The starting design is a helical minibinder of 92 residues that lays its second helix across the strands of TonB from Kordia, with its first and third helices adding contacts nearby.

Target sequence: MKKFIIPALICLTVQFVFSQKATDMSTPKVSPNGTINFSVMDNAPQLEGCKSAGTVQQQNKCTAAKIENFIQQEFNNDIARSISNNSANNAIYIRFIINKQGNVENVGVRTNDSNLKAEVERIIKKLPTFSRGTHRGTNVNVSYALNLKADRLIRK

Starting binder: SKEAYLKAKNELTEQLEKLQAKLNPDSKPYQILRQLIIDLVFVKKEEFPFILDQLKDFVSAMASKIEPKELKKIEEAMEKAEKAYEEWIAEQ

Predicted starting complex, target first:
Amino acid sequence: MKKFIIPALICLTVQFVFSQKATDMSTPKVSPNGTINFSVMDNAPQLEGCKSAGTVQQQNKCTAAKIENFIQQEFNNDIARSISNNSANNAIYIRFIINKQGNVENVGVRTNDSNLKAEVERIIKKLPTFSRGTHRGTNVNVSYALNLKADRLIRK
Amino acid sequence: SKEAYLKAKNELTEQLEKLQAKLNPDSKPYQILRQLIIDLVFVKKEEFPFILDQLKDFVSAMASKIEPKELKKIEEAMEKAEKAYEEWIAEQ
């Protein structure tokens, strides 16, 4: 009886944990390195002008658009032309931390073109200060991430 | 081996990107999945179990909204990557 109950409790707890975590996925979780995912925050870091864009979703869209526009505006013209001709369809993965003061750090870029990688790294490091992100009233480090095709990051 | 792990991780990334492409880009599930994909791309050796657990939680949350064949492929890719990781760590 006790052995049978123990296996049943383990199965129930595993199933309950998975269902509960899945149901609560919208709740921000602090990673082992002390960061929270930008996309799940109620008060995420925003670029200038985006705090007044309305809902959190509207603020996040505003900030995402400003980041892409900043990259497009800062992109070296000769490198952009080279990328447009040779690497426009390359996937690019970008991750950085917005620290407790709203400053960008820990920039990572993965892509198959070393000039694209270096140029995007250079530009992301130049992003202006964000508003500070908070979780339950406390300033937190925030992970920002995007993946897209290189063509989207360059001007026509 | 490390090579088997990296191959399995890349295959998992590809399956997750296929799922991402079917989600509404303005939706919270899309944004969460994007973060998890990128976490997987940049993952350090010691971080993989934590990222995989978050992926399992996400996939469990989305299971009823994913086509059964696609869900099976994703679950198999996660299991393959987990096993390859465990084998690689055991070689250390």
């Amino acid at each position: 009886m006790k052995k049978f109950i123990i296996p049943a409790l383990i199965c129930l707890t595993v199933q309950f944990v998975f269902s509960q975590k899945a149901t609560d996925m919208s709740t921000p979780k602090v990673s082992p390195n002390g960061t929270i995912n930008f996309s799940v925050m109620d008060n995420a870091p925003q670029l200038e002008g985006c705090k007044s864009a309305g809902t959190v979703q509207q603020q996040n869209k505003c900030t995402a658009a400003k980041i892409e526009n900043f990259i497009q505006q800062e992109f070296n013209n000769d490198i952009a032309r080279s990328i447009s001709n040779n690497s426009a369809n390359n996937a690019i993965y970008i991750r950085f931390i917005i620290n407790k003061q709203g400053n960008v750090e820990n920039v990572g870029v993965r892509t198959n073109d070393s000039n694209l990688k270096a140029e995007v790294e250079r530009i992301i490091k130049k992003l202006p200060t964000f508003s500070r992100g908070t979780h339950r009233g406390t300033n937190v480090n925030v992970s920002y991430a995007l993946n897209l095709k290189a063509d989207r990051l360059i001007r026509k | 081996s490390k090579e088997a792990y990296l191959k399995a991780k890349n295959e998992l990334t590809e399956q997750l990107e296929k799922l991402q492409a079917k989600l509404n880009p303005d939706s919270k599930p899309y944004q969460i999945l994007r973060q998890l994909i990128i976490d997987l791309v940049f993952v350090k050796k010691e971080e993989f179990p934590f990222i995989l657990d978050q992926l399992k939680d996400f996939v469990s949350a989305m299971a009823s909204k994913i086509e059964p064949k696609e869900l099976k492929k994703i679950e198999e890719a996660m299991e393959k990557a987990e096993k390859a990781y465990e084998e690689w760590i055991a070689e250390q």

Every structure and effect on binding described here is a computed estimate, and none has been measured. Each step makes substitutions in the working design, the best binder so far.

## Step 1: F42→D and S60→W

Binder F42, on helix 2, rests against target Y93, R95, G108, V109 and R110, while binder S60, on helix 3, has no steady contact. With F42→D and S60→W, predicted affinity falls sharply.

The variant cannot be placed reliably on the target. Losing the aromatic ring is a plausible cause, but the tryptophan may contribute. Neither substitution is kept.

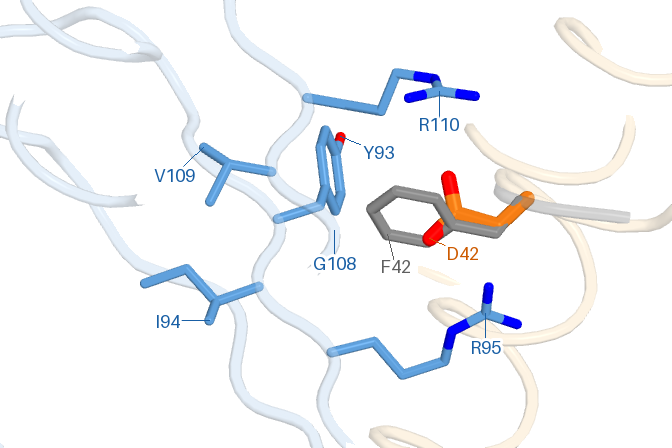
F42→D, overlaid on the earlier pose near target Y93, R95 and R110, with the old side chain gray, the new one orange and target residues blue. Throughout, dashed lines are the polar contacts of just the one model drawn; some don't hold up in repeat predictions, and the text doesn't count them.

## Step 2: K28→L and Q31→M

Early in helix 2, binder K28 lies against target S26, and binder Q31 grazes target S39. Binding after K28→L and Q31→M is predicted to improve.

The leucine retains target S26, the methionine settles against target S39, and binder I38 reaches target Y93. Less polar side chains may fit this edge more snugly, though their separate effects are unknown. Both enter the working design.

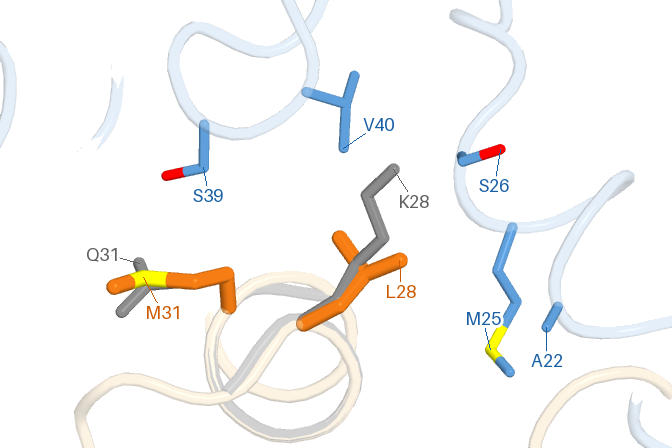
K28→L and Q31→M near target S26 and S39, with the old binder overlaid on the new pose.

## Step 3: I37→A and F42→H

Binder I37, on helix 2, brushes target Y93 and N147, and binder F42 covers its patch of strands. Predicted affinity for the I37→A, F42→H variant goes down.

The alanine has no steady contact. Histidine keeps the phenylalanine's neighbors and adds hydrogen bonds with target Y93 and R95, but bonds to target A145 and N147 disappear elsewhere. Either a more polar ring or the lost isoleucine bulk could be responsible. Both substitutions are dropped.

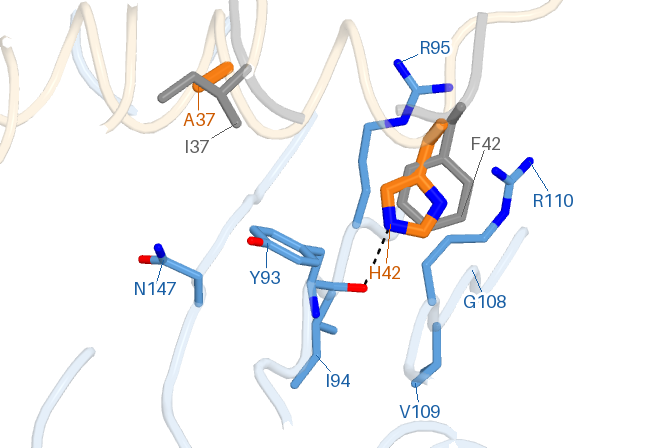
I37→A and F42→H beside target Y93, R95, R110 and N147.

## Step 4: R34→F

Binder R34, midway along helix 2, hydrogen-bonds to the backbone of target A145 and leans on target L146. Swapping in R34→F is expected to leave a much weaker binder.

The ring contacts target A145, L146 and N147 but cannot donate a hydrogen bond. On helix 1, binder E17 loses its packing against target Y93, and binder Q20 its bond to target N147, suggesting that the rigid ring disturbs the wider fit. Arginine stays.

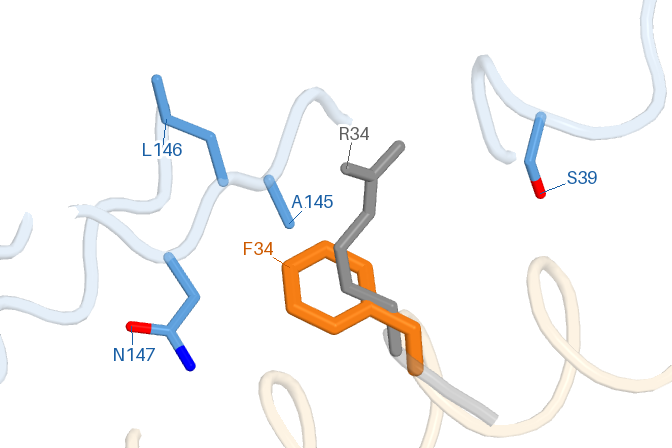
R34→F beside target A145, L146 and N147.

## Step 5: D39→E

Binder D39, on helix 2, only just reaches target R95. With D39→E in place, the modelled binder engages the target better than the working design does.

Glutamate lies against target R95, forms a salt bridge with it and hydrogen-bonds to target S143. Its extra methylene probably brings the same charge within useful range. Nearby, binder Q35 takes over from binder M31 against target S39. The substitution is carried forward.

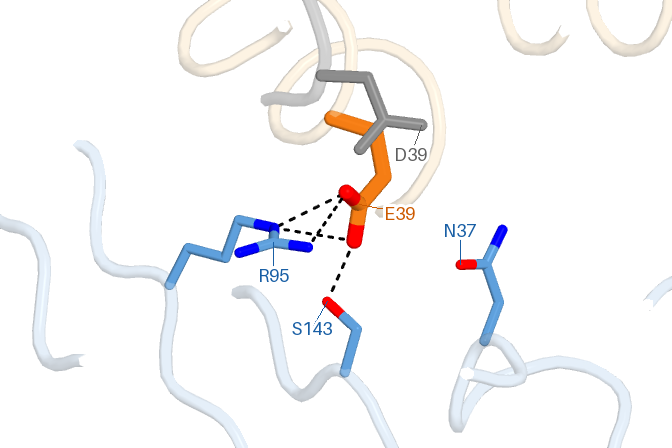
D39→E among target N37, R95 and S143.

## Step 6: D53→E

Binder D53, on helix 3, forms a salt bridge with target K29. D53→E is predicted to render the binder about as potent as the working design.

The longer acid has no steady partner, so this bridge probably contributes little, as is common for ion pairs exposed to water. Aspartate is retained.

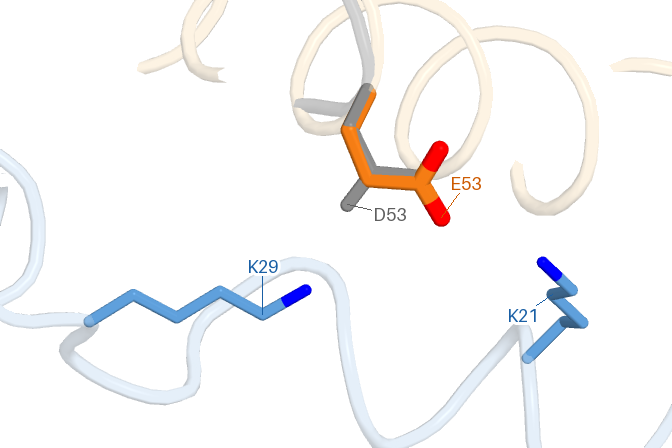
D53→E near target K21 and K29.

## Step 7: F42→Q

Binder F42 spans the target strands carrying Y93 and R110. In the event of F42→Q, affinity is expected to decrease greatly.

Glutamine hydrogen-bonds to the backbone of target Y93 and V109, but its packing shrinks to target Y93 and R110. These bonds, formed in competition with water, apparently cannot replace a broad nonpolar face. Phenylalanine stays.

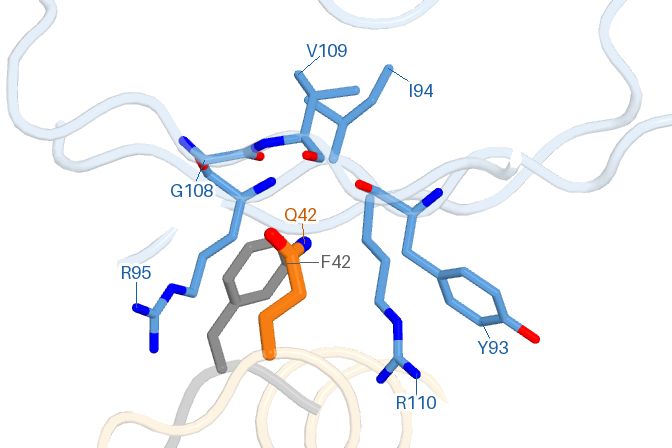
F42→Q among target Y93, R95, V109 and R110.

## Step 8: Q35→H

Binder Q35, on helix 2, sits against target N37 and S39 and hydrogen-bonds to the backbone of target F38, S39 and S143. Computed binding after Q35→H is reduced.

Histidine touches and bonds to target N37 alone. A flexible amide likely reaches several backbone groups that a stiff ring cannot. The substitution is set aside.

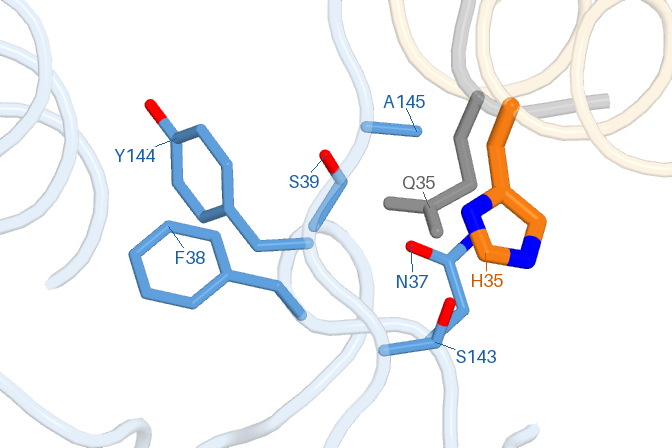
Q35→H near target N37, F38, S39 and S143.

## Step 9: L28→E

Binder L28 now only skims target S26 and S39. Predicted affinity for the L28→E variant stays about the same.

Glutamate grazes target S26. The position seems peripheral enough for a charge to remain hydrated. The working design keeps leucine.

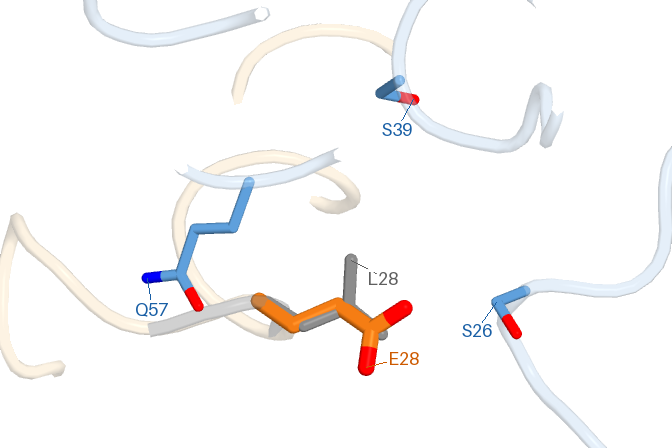
L28→E near target S26, S39 and Q57.

## Step 10: I38→G

Binder I38, on helix 2, presses against target A145, L146 and N147. Swapping in I38→G yields a binder predicted to be stronger.

Glycine makes only glancing contact with target R95 and A145. Elsewhere, binder R34 trades target N147 for a salt bridge with target E68, binder I37 meets target Y93, and binder F42 adds target I94. Removing the branched side chain may let the helix seat more closely, outweighing glycine's usual cost to helix stability. The substitution is adopted.

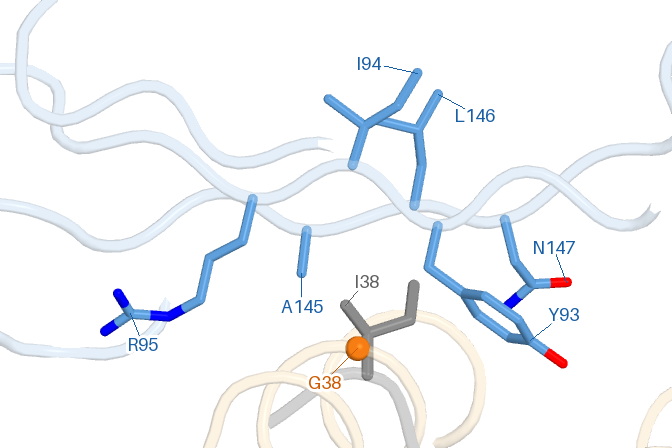
I38→G beside target R95, A145, L146 and N147.

## Step 11: F42→D

Binder F42 now covers target Y93 to R95 and G108 to R110. With F42→D in place, the target is predicted to be engaged less well than by the working design.

Aspartate contacts only target R110, and their salt bridge seems a poor exchange for the ring's coverage. The loss is milder than in step 1, where both the background and binder position 60 differ. The working design is unchanged.

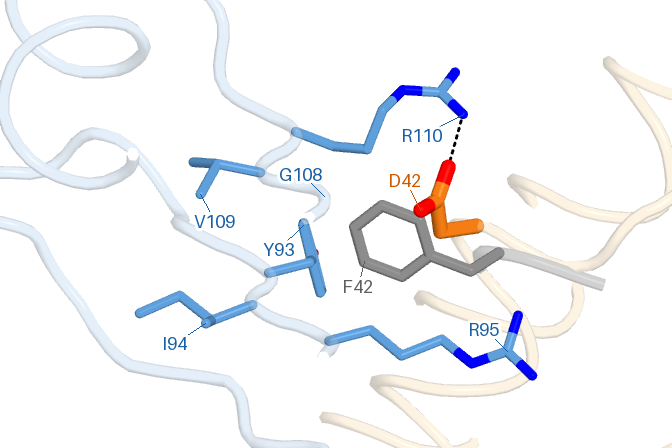
F42→D among target Y93, R95 and R110.

## Step 12: S64→D

Binder S64, on helix 3, has no lasting contact with the target. S64→D is expected to leave the binder about equally potent.

Aspartate also finds no partner, which probably explains the indifference, although binder Q35 gains contacts with target F38 and S39. Serine stays.

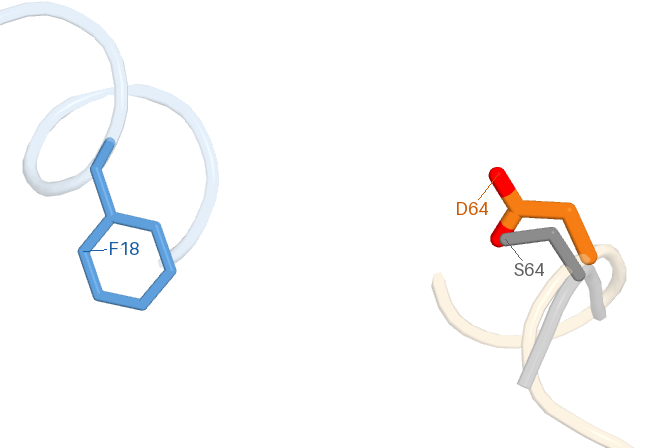
S64→D shown with target F18.

## Step 13: L28→S and E39→W

Binder L28 brushes target S39 and Q57, while binder E39 holds target R95 and S143. In the event of L28→S and E39→W, computed affinity decreases steeply.

Serine grazes target Q57. Tryptophan lies against target I36, N37 and S143, the salt bridge is gone, and binder Q35 loses its bonds to the backbone of target F38 and S39. Given the tolerance seen in step 9, tryptophan is the likelier cause, though it is not tested alone. Neither is kept.

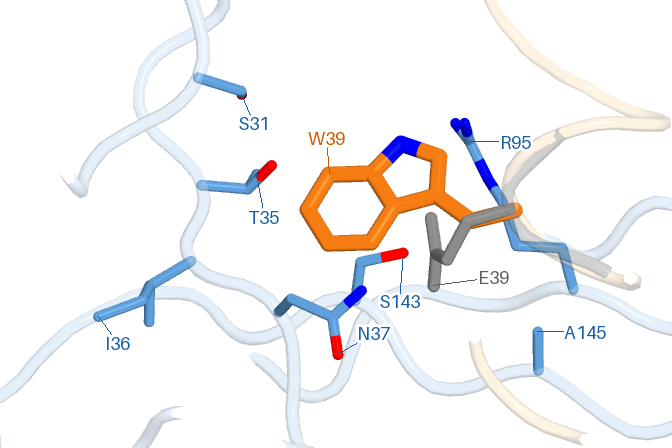
E39→W near target I36, N37, R95 and S143, with the old binder overlaid on the new pose.

## Step 14: E39→N and K65→M

Binder E39 pairs with target R95, whereas binder K65, on helix 3, has no steady partner. Binding after E39→N and K65→M is predicted to be reduced.

Asparagine bonds to target N37 instead, and binder Q35 again loses its bonds to target F38 and S39. The methionine meets target F18, which perhaps fails to offset the missing salt bridge. Both substitutions are discarded.

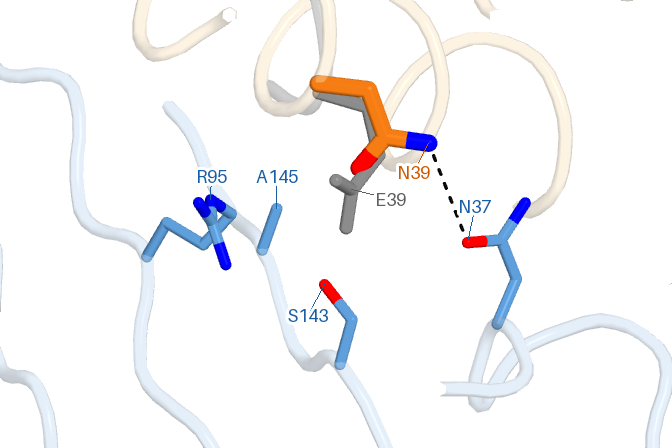
E39→N among target N37, R95 and S143.

## Step 15: L28→T and K65→S

Binder L28 lightly touches target S39 and Q57, and binder K65 remains unpaired with the target. Predicted affinity for the L28→T, K65→S variant is essentially unchanged.

Threonine skims target Q57 and serine makes no steady contact, so presumably little is gained or lost. The working design stands.

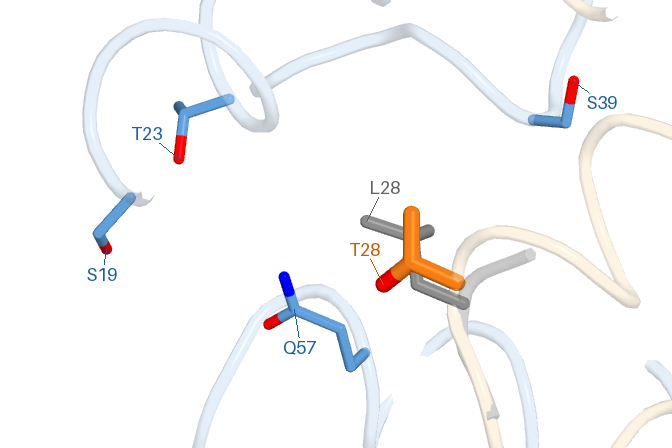
L28→T near target S39 and Q57.

## What the predictions favor

The best design carries K28→L, Q31→M, I38→G and D39→E. Its interface is modelled with confidence, and it is predicted to bind far better than the start.

Final binder: SKEAYLKAKNELTEQLEKLQAKLNPDSLPYMILRQLIGELVFVKKEEFPFILDQLKDFVSAMASKIEPKELKKIEEAMEKAEKAYEEWIAEQ

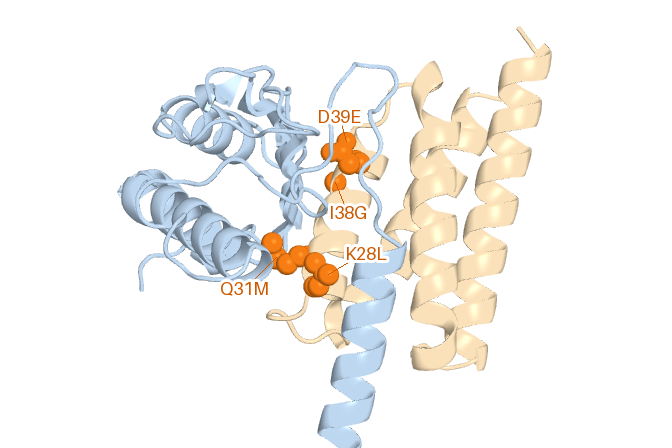
The final complex, with the target pale blue, the binder pale orange and side chains that differ from the start as orange spheres.

The predictions favor an interface carried by binder helix 2. They call for phenylalanine at 42, lying across the target's Y93 and R110 strands, and glutamate at 39, long enough to pair with target R95. Glutamine at 35 supplies hydrogen bonds to the target backbone, and arginine at 34 reaches target L146 and E68. Glycine is preferred to isoleucine at 38, apparently because it gives its neighbors room.

Leucine at binder position 28 and methionine at 31 help as a pair, although 28 tolerates polar replacements, and binder positions 53, 64 and 65 appear permissive. The predictions argue against polar or charged side chains at 42, against the rings tried at 34 and 35, and, less certainly, against giving up the acid at 39.